Mutating an antibody Fv against the flagellar protein FliE

The target is the flagellar hook-basal body complex protein FliE from Nostocales, or possibly one domain of it: MEYRKLFQQQLKTLEELGEQIENDAGGQIEESPKNEHGMFINQELANDTFAAVLAAQEIKAIVQRFQAYLNNSQQA

The starting Fv, with its heavy chain (HC) and light chain (LC) each numbered sequentially, is: VH: EVQLVESGGGLVQPGGSLRLSCAASGFTFSDYYIHWVRQAPGKGLEWVAVVKPSDGNTNYADSVKGRFTISADTSKNTAYLQMNSLRAEDTAVYYCSRGIFFRPGNLKYWGQGTLVTVSS VL: DIQMTQSPSSLSASVGDRVTITCRASQDISLRLAWYQQKPGKAPKLLIYSADRLQSGVPSRFSGSRSGTDFTLTISSLQPEDFATYYCQQDDKSTASLTFGQGTKVEIK

Here is the predicted structure of the unmutated complex.
């Protein structure tokens, strides 16, 4: 029972980290230099920020999967 | 560089209709959530509606649901708010606003606002 | 429905004062909270996102913090240009709907 609460807290912490990664990457995209057509000048930085967004989405999917597991187990 | 320009505000009678426009420039329009946020005279900010132009997904505040329709035309980089069955409580400055990349919130960019007055 | 309760509705302060403004969410909203500044006749300006991240170009005297569902905006040493109305705002990631607090007017004493 106490371990279930620890795991729930760990999933919440992971979810918050994923949200922070996504927000920081979005902010970095906003601050990235762009030419007059709105295209990124520093393509390596743009690639890193898009990769960070994708990583955050993967974290969210993992968290949702195991939150669903915990919710279903509580009903039983 | 990033600009949002509202237009279409004016004086209208109760029960009337009005269409607001939000002309966007300086960013890839389809990649960002576009919101309408209003502010009645002397009052706080009230969220009205959101659209994501890439997939057309929308949502509305309960106070306007069924009366207002948000839309986007990606060929013109313009969002619209069609307001029907207008009421006195719809009187406000209407702002369009854009979030940061991939996020619906964090409204970094705002237009200047357009005034809608609903009065007999 | 998520409600944001912002307090106080107004306050009077002097230049140099430490000012704190709070928002309480009616349920867990994780870190999905932003703070805005608005001056009369102007559109709102984003100050803080993700509860405690300072927006680019915003002075470091502004800070945000979170304790559970309680969020705080702090101005460490109030400046003349900081007299304005402040709003918190949460976002629902699944529906993209937003909710603003009712605002806090910071006035010169």
């Amino acid at each position: 029972m106490e371990y279930r609460k620890l795991f729930q807290q760990q999933l919440k912490t992971l979810e918050e980290l994923g949200e922070q990664i996504e927000n920081d990457a979005g902010g970095q995209i906003e601050e990235s230099p762009k030419n007059e057509h709105g295209m990124f000048i520093n393509q390596e930085l743009a690639n890193d920020t898009f990769a960070a967004v994708l990583a955050a989405q993967e974290i969210k999917a993992i968290v949702q999967r195991f939150q669903a597991y915990l919710n279903n187990s509580q009903q039983a | 560089e990033v600009q949002l320009v509202e237009s279409g505000g004016g004086l209208v009678q109760p029960g009337g209709s009005l269409r607001l426009s939000c002309a966007a420039s300086g960013f890839t329009f389809s990649d960002y959530y576009i919101h309408w946020v209003r502010q009645a005279p002397g009052k706080g900010l009230e969220w009205v509606a959101v659209v994501k132009p890439s997939d057309g997904n929308t949502n509305y505040a309960d106070s306007v649901k069924g009366r207002f329709t948000i839309s986007a035309d990606t060929s013109k980089n313009t969002a619209y708010l069609q307001m029907n069955s207008l009421r006195a409580e719809d009187t406000a400055v209407y702002y369009c606003s854009r979030g940061i990349f991939f996020r619906p919130g964090n409204l970094k960019y705002w237009g200047q606002g357009t005034l809608v007055t609903v009065s007999s | 429905d998520i409600q944001m309760t912002q307090s106080p509705s107004s306050l009077s302060a002097s230049v140099g004062d430490r000012v704190t403004i709070t928002c309480r969410a009616s349920q867990d909203i994780s870190l999905r909270l932003a703070w805005y500044q608005q001056k009369p006749g102007k559109a709102p300006k984003l100050l803080i996102y993700s509860a405690d991240r300072l927006q680019s170009g915003v002075p470091s005297r502004f800070s945000g913090s979170r304790s559970g569902t309680d969020f705080t905006l702090t101005i460490s040493s109030l400046q003349p240009e900081d007299f304005a109305t402040y709003y918190c705002q949460q976002d629902d990631k699944s529906t993209a709907s937003l909710t603003f607090g009712q605002g806090t007017k910071v006035e010169i004493k």

All structures and binding effects here are predictions from modelled interfaces, not measurements.

The first trial, HC I100Q + HC F101I + LC L31Y, gives a binder predicted to be on par with the starting design, which remains the template for further mutation. In the third heavy-chain loop, CDR-H3, HC Gln100 trades contact with the target's Glu30 for a hydrogen bond to the backbone of its Asn23. HC Ile101 rests on target Gly26, whereas the phenylalanine reached Ile29 and Phe50. LC Tyr31 keeps target Gln20 but leaves Glu16. The gains and losses may simply cancel.

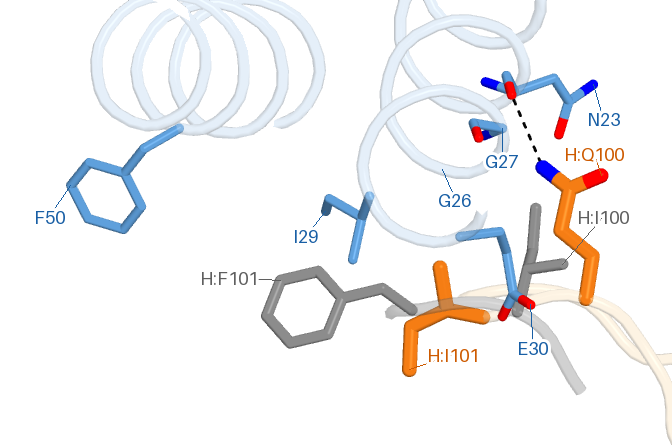
HC I100Q + HC F101I near target Asn23, Gly26, Ile29, Glu30 and Phe50, with old side chains gray, new ones orange and target residues blue. Here and below, any dashes link polar atoms that lie close in one sampled model; the discussion ignores those that don't recur across predictions.

With HC Y109P + LC S56R, the binder is predicted to grip the target far worse, and both are dropped. HC Tyr109 only grazed target Glu30, while LC Ser56 hydrogen-bonded to Glu31. The mutant cannot be placed reliably, so its contacts offer no explanation, although proline could distort the base of CDR-H3.

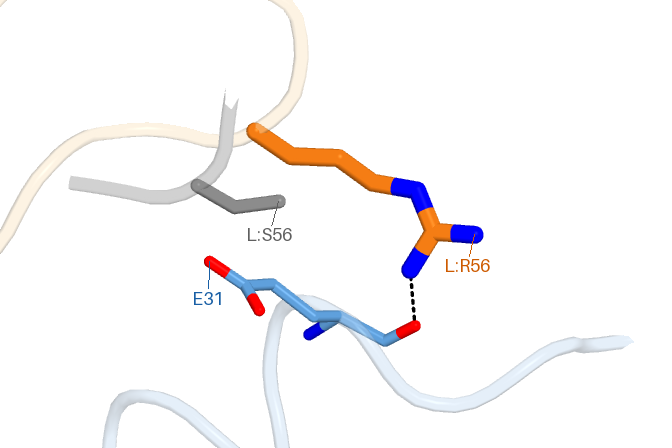
LC S56R beside target Glu31.

Think of HC R98G + HC G99Y as a neutral change in predicted binding, which leaves the template as it is. The salt bridge from HC Arg98 to target Glu30 disappears, and neither new residue holds a steady contact. Further along the loop, HC Phe101 leaves target Ile29 and Phe50 as HC Phe102 gains Glu22 and Gly26. The loop seems able to compensate by resettling.

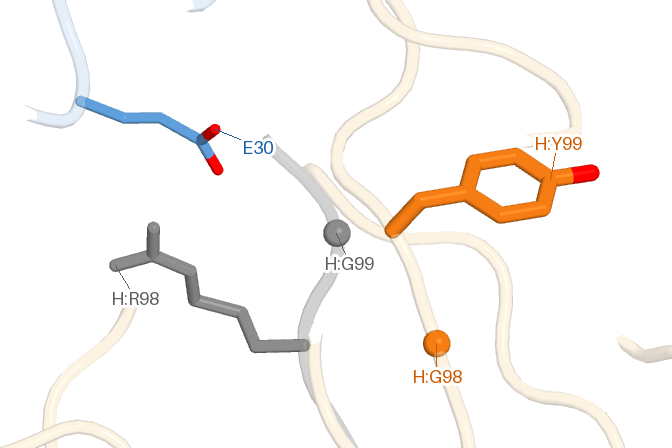
HC R98G + HC G99Y near target Glu30.

Next, LC Y49E + LC S50Q is examined. Predicted binding is essentially unaffected, and the pair is not kept. Framework residue LC 49 goes from lying against target Asn23 to hydrogen-bonding with it, while LC 50, in CDR-L2, keeps touching Asn23 but loses its hydrogen bond. In effect, the bond passes to a neighbour.

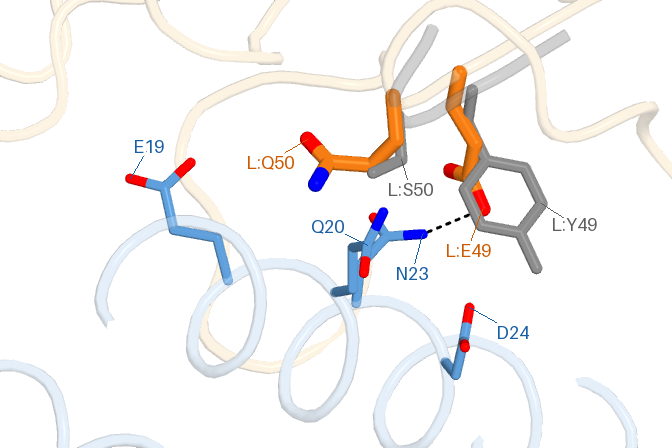
LC Y49E + LC S50Q among target Glu19, Gln20, Asn23 and Asp24.

The variant HC K108R + LC Y49R is predicted to bind more tightly and becomes the template. Where tyrosine only leaned on target Asn23, LC Arg49 hydrogen-bonds to both its side chain and its backbone, as a long side chain rich in donors can. HC Arg108 merely brushes target Glu30 and Glu31, although the lysine formed a salt bridge with Glu31, and HC Arg103 gains a bridge to Glu19. The contacts point toward LC Arg49, but the mutations are not tested apart.

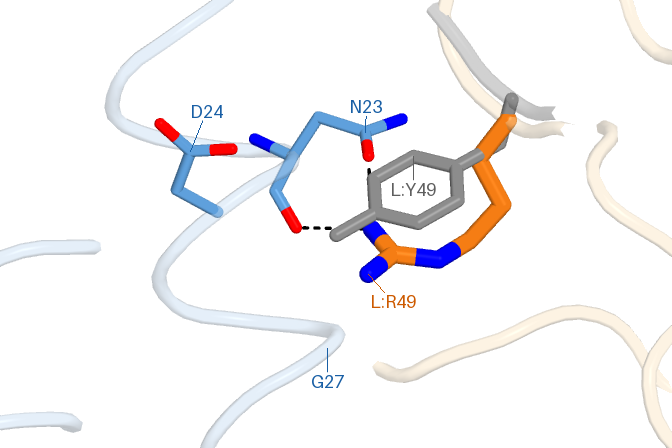
LC Y49R near target Asn23, Asp24 and Gly27.

With HC I100E + LC S50G, the modelled grip is better than the template's, and both mutations are carried forward. HC Glu100 stays against target Glu30 but leaves Gly26. LC Gly50 gives up the hydrogen bond that serine made to target Gln20 in the template and hardly reaches Asn23. Meanwhile LC Arg49 settles against Asn23, at the cost of a hydrogen bond, and HC Arg108 against Glu30. Glycine may make room, but the contacts do not explain why an added acid suits this acidic surface.

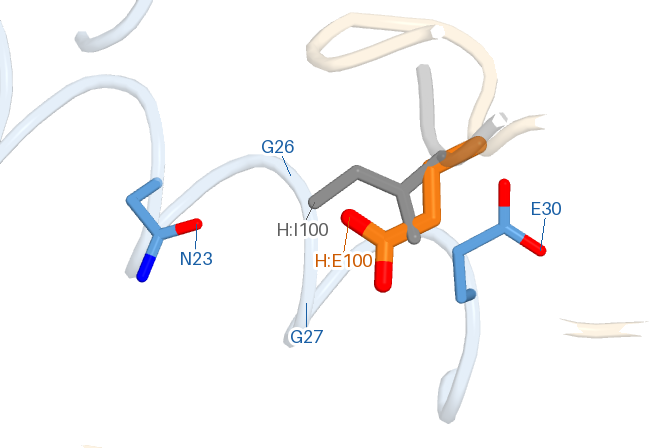
HC I100E near target Asn23, Gly26, Gly27 and Glu30.

HC R103Y + LC S30G counts as a downgrade in predicted binding and is discarded. HC Arg103 formed salt bridges with target Glu19 and Glu22, which lie about a helical turn apart. Tyrosine hydrogen-bonds to Glu19 and touches Asn23, but has no charge to offer. LC 30 makes only glancing contact before and after, so the lost positive charge is the likelier cause.

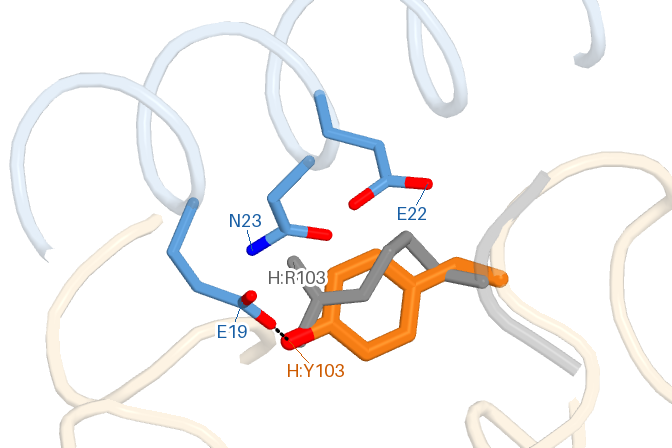
HC R103Y facing target Glu19, Glu22 and Asn23.

The following trial examines HC I34M + HC F102I + LC L31I. Computed binding is about unchanged, and the template stands. HC 34 has no steady target contact as either residue. HC Ile102 keeps target Val53 but shifts from Gly26 and Phe50 to Leu54 and Gln57, hydrogen-bonding to the last through its own backbone. LC Ile31 moves from target Glu16 to Glu19 and Gln20. These look like even exchanges of nonpolar contact.

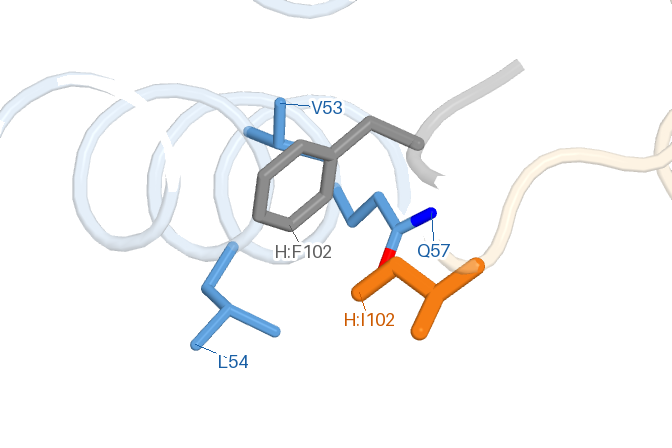
HC F102I near target Val53, Leu54 and Gln57, with the old binder laid onto the new pose.

A binder carrying HC G99S + HC F102G is expected to be on par with the template and does not replace it. HC Ser99, like the glycine, only skims target Glu30. Removing the ring at HC 102 gives up target Gly26, Phe50 and Val53, leaving a backbone hydrogen bond to Gln57. HC Arg103 loses its salt bridges but hydrogen-bonds to target Asn23. The contacts do not show why these losses cost so little.

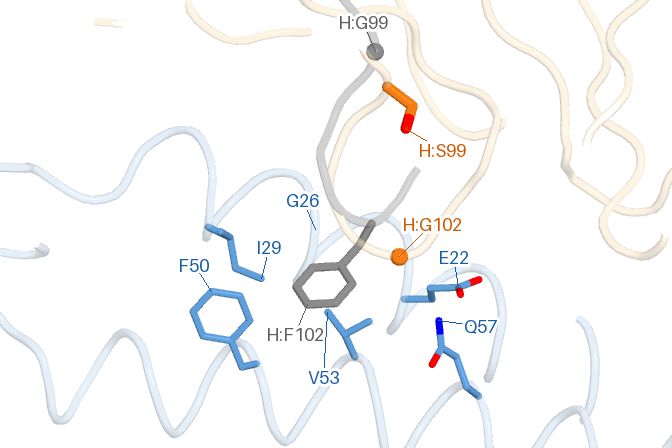
HC G99S + HC F102G with target Glu22, Gly26, Ile29, Phe50, Val53 and Gln57.

With HC R98Q + HC R103K, the predicted grip is worse, and the pair is set aside. HC Gln98 cannot keep the salt bridge to target Glu30. HC Lys103 still bridges to Glu19 but only lies against Glu22, perhaps because its compact amine spans neighbouring acids less well than arginine's broad guanidinium group. Since HC Arg98 was removed earlier without a net penalty, HC 103 is the stronger suspect.

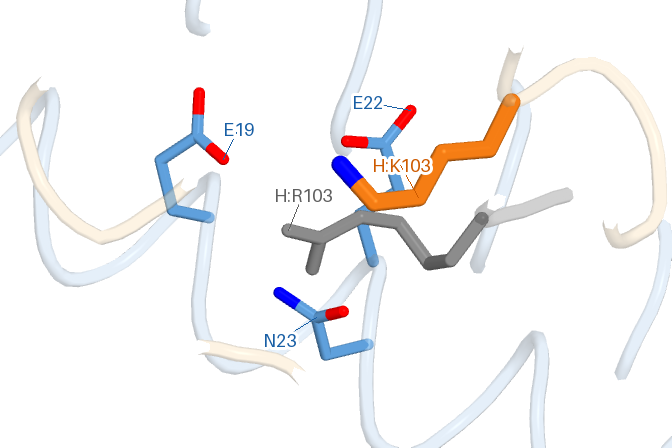
HC R103K facing target Glu19, Glu22 and Asn23.

HC F102I + LC R53L amounts to a neutral change in modelled binding and is not adopted. This time HC Ile102 nestles among target Glu22, Gly26, Ile29 and Val53, without the phenylalanine's contact to Phe50. LC Leu53 lies against target Asn23 and Asp24, where arginine touched Gln20 and bridged to Asp24. That salt bridge is either dispensable or offset by the new packing.

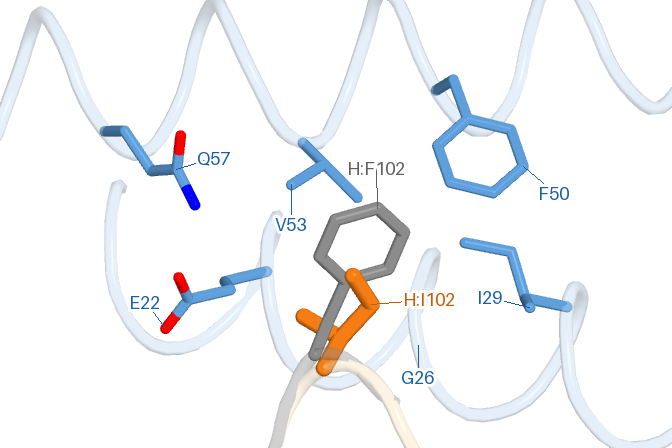
HC F102I among target Glu22, Gly26, Ile29, Phe50, Val53 and Gln57.

When HC G99L + HC F102Y is examined, predicted binding is diminished, so the template is retained. HC Leu99 adds bulk but still scarcely meets target Glu30. HC Tyr102 keeps Val53 and loses Gly26 and Phe50, and HC Arg103 loses its bridges to Glu19 and Glu22. Similar losses were tolerated with HC G99S + HC F102G, so the added bulk may be the problem, perhaps by hindering the loop's fit.

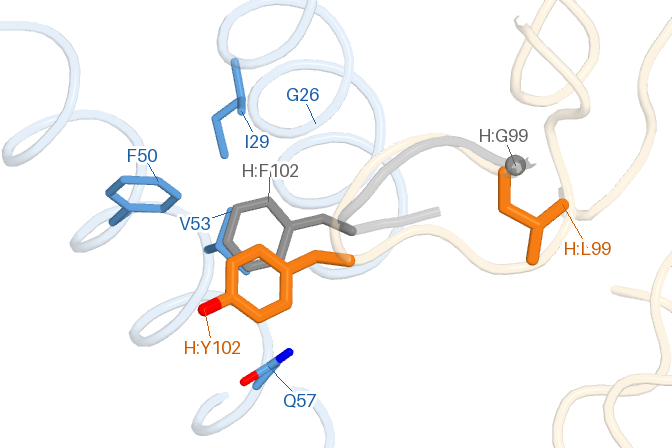
HC G99L + HC F102Y with target Gly26, Ile29, Phe50, Val53 and Gln57.

The variant HC F102R + HC R103Q is predicted to be looser than the template and goes no further. HC Arg102 abandons the nonpolar patch of target Gly26, Phe50 and Val53 for faint contacts with Glu22, Leu54 and Gln57. HC Gln103 touches Glu22 but forms no salt bridge. Moving the charge back by a residue appears to serve neither site.

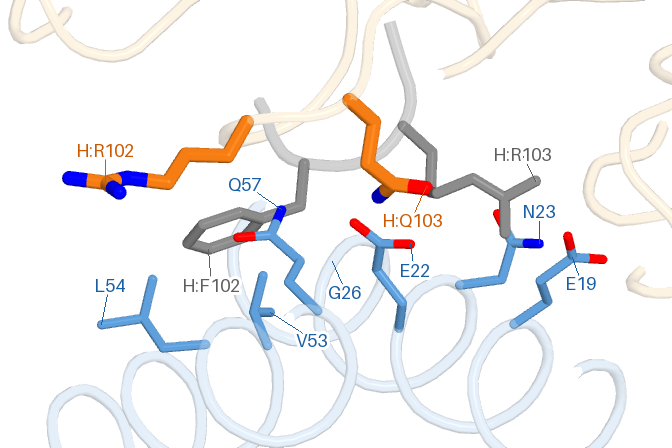
HC F102R + HC R103Q near target Glu19, Glu22, Asn23, Gly26, Val53, Leu54 and Gln57.

With HC F102I + HC N106W + LC L31I, the binder is predicted to grip better, and it becomes the template. HC Ile102 again sits among target Glu22, Gly26, Ile29 and Val53, and LC Ile31 moves from Glu16 to Glu19 and Gln20. HC Trp106 preserves the asparagine's hydrogen bond to target Asn23 with a larger, more rigid side chain. The isoleucines were neutral alongside HC I34M, which hints at a role for tryptophan, though no variant isolates it and HC Ile102 sat differently there.

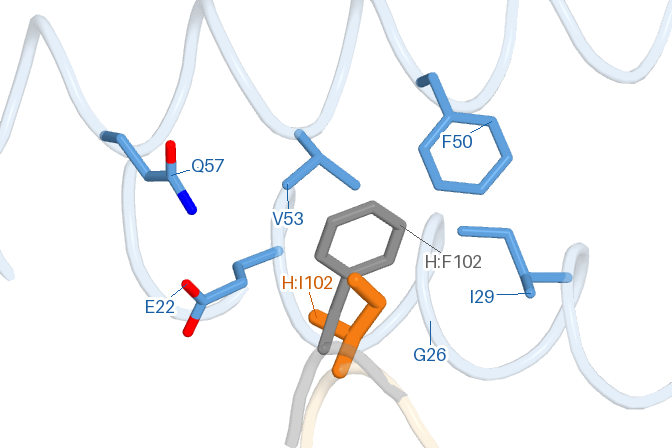
HC F102I with target Glu22, Gly26, Ile29, Phe50, Val53 and Gln57 around it.

Think of HC E100R + LC G50L as a large downgrade in predicted binding; neither is kept. HC Glu100 lay against target Glu30 and LC Gly50 just reached Asn23, but the mutant yields no dependable pose to compare. Arginine might seem a natural partner for Glu30, yet it joins a loop already rich in arginine, and leucine may crowd the space near Asn23. Both explanations are conjecture.

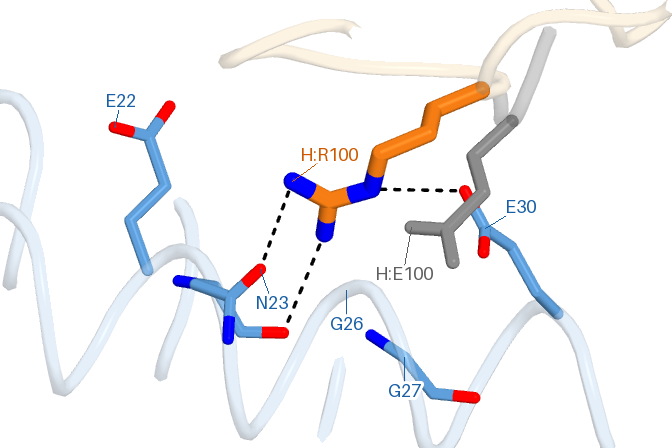
HC E100R near target Glu22, Asn23, Gly26, Gly27 and Glu30.

Here HC R103H + HC R108Y + LC I31G is examined. Modelled binding is greatly diminished, and the template is unchanged. HC His103, shorter and mostly uncharged, touches target Glu22 and Asn23 but loses the bridges to Glu19 and Glu22. HC Tyr108 only grazes Glu31, where arginine formed a salt bridge in the template. LC Gly31 loses target Glu19 and Gln20. Weakening several sites together probably leaves little to compensate.

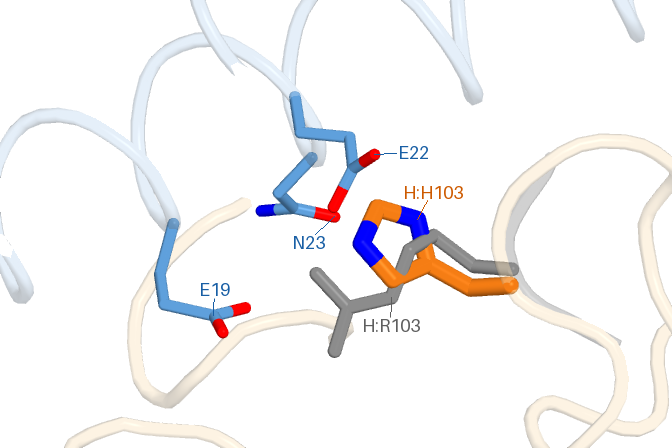
HC R103H facing target Glu19, Glu22 and Asn23.

The variant HC R108K + LC R49Y + LC G50S, which restores starting residues, is predicted to be far looser and is rejected. HC Lys108 bridges to target Glu31 but leaves Glu30. LC Tyr49 hydrogen-bonds to Asp24 in place of Asn23, and LC Ser50 bonds to Asn23. Elsewhere HC Ile102 loses target Ile29 and HC Arg103 loses Glu22. Polar contacts remain plentiful, so the replaced residues may matter as a group for how CDR-H3 is seated.

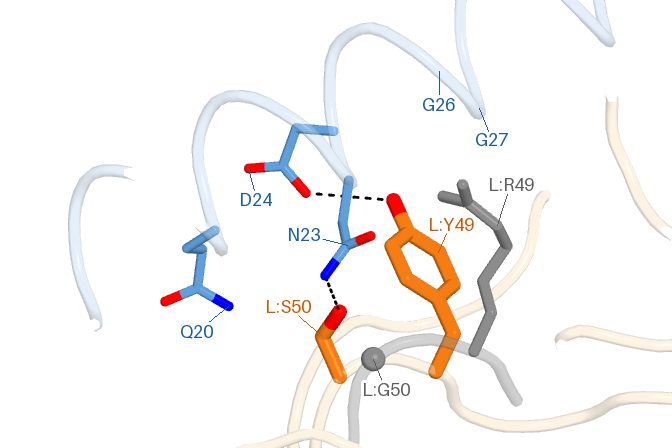
LC R49Y + LC G50S near target Gln20, Asn23, Asp24, Gly26 and Gly27.

The best design overall carries HC I100E + HC F102I + HC N106W + HC K108R and LC L31I + LC Y49R + LC S50G. It is predicted to bind far better than the starting Fv, with moderate confidence in the modelled interface. Its sequence is: VH: EVQLVESGGGLVQPGGSLRLSCAASGFTFSDYYIHWVRQAPGKGLEWVAVVKPSDGNTNYADSVKGRFTISADTSKNTAYLQMNSLRAEDTAVYYCSRGEFIRPGWLRYWGQGTLVTVSS VL: DIQMTQSPSSLSASVGDRVTITCRASQDISIRLAWYQQKPGKAPKLLIRGADRLQSGVPSRFSGSRSGTDFTLTISSLQPEDFATYYCQQDDKSTASLTFGQGTKVEIK

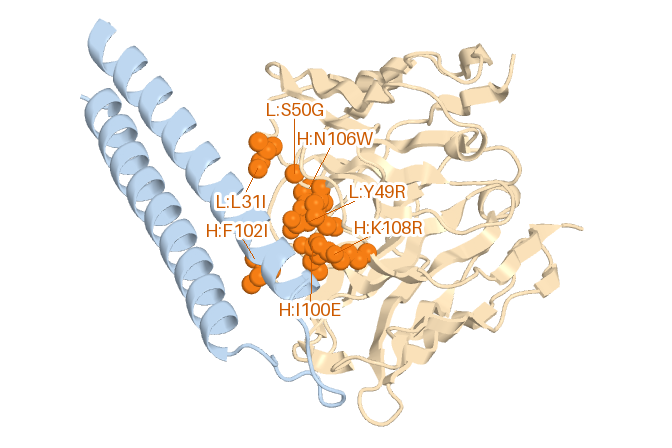
The whole final complex, with the target pale blue, the binder pale orange and side chains that differ from the start as orange spheres.

Against this acidic, helical surface, the predictions favor well-placed arginines. The clearest case is HC Arg103, facing target Glu19 and Glu22: every variant that replaces it fares worse, though each carries other mutations. HC Arg108 engages target Glu30 and Glu31, and LC Arg32 and LC Arg66 pair with Glu19 and Glu16. The bridges from HC Arg98 and LC Arg53 appear more negotiable.

At target Asn23, the models favor hydrogen-bond donors, LC Arg49 and HC Trp106, with glycine alongside at LC 50. Nonpolar contact comes from HC Phe101 on target Phe50, HC Ile102 near Gly26, Ile29 and Val53, and LC Ile31 on Glu19 and Gln20, although these positions tolerate some variation.

The predictions disfavor combinations that bring tyrosine or arginine to HC 102, put proline at HC 109 with arginine at LC 56, or pair arginine at HC 100 with leucine at LC 50. The best design has glutamate at HC 100, so placement appears to matter more than total positive charge.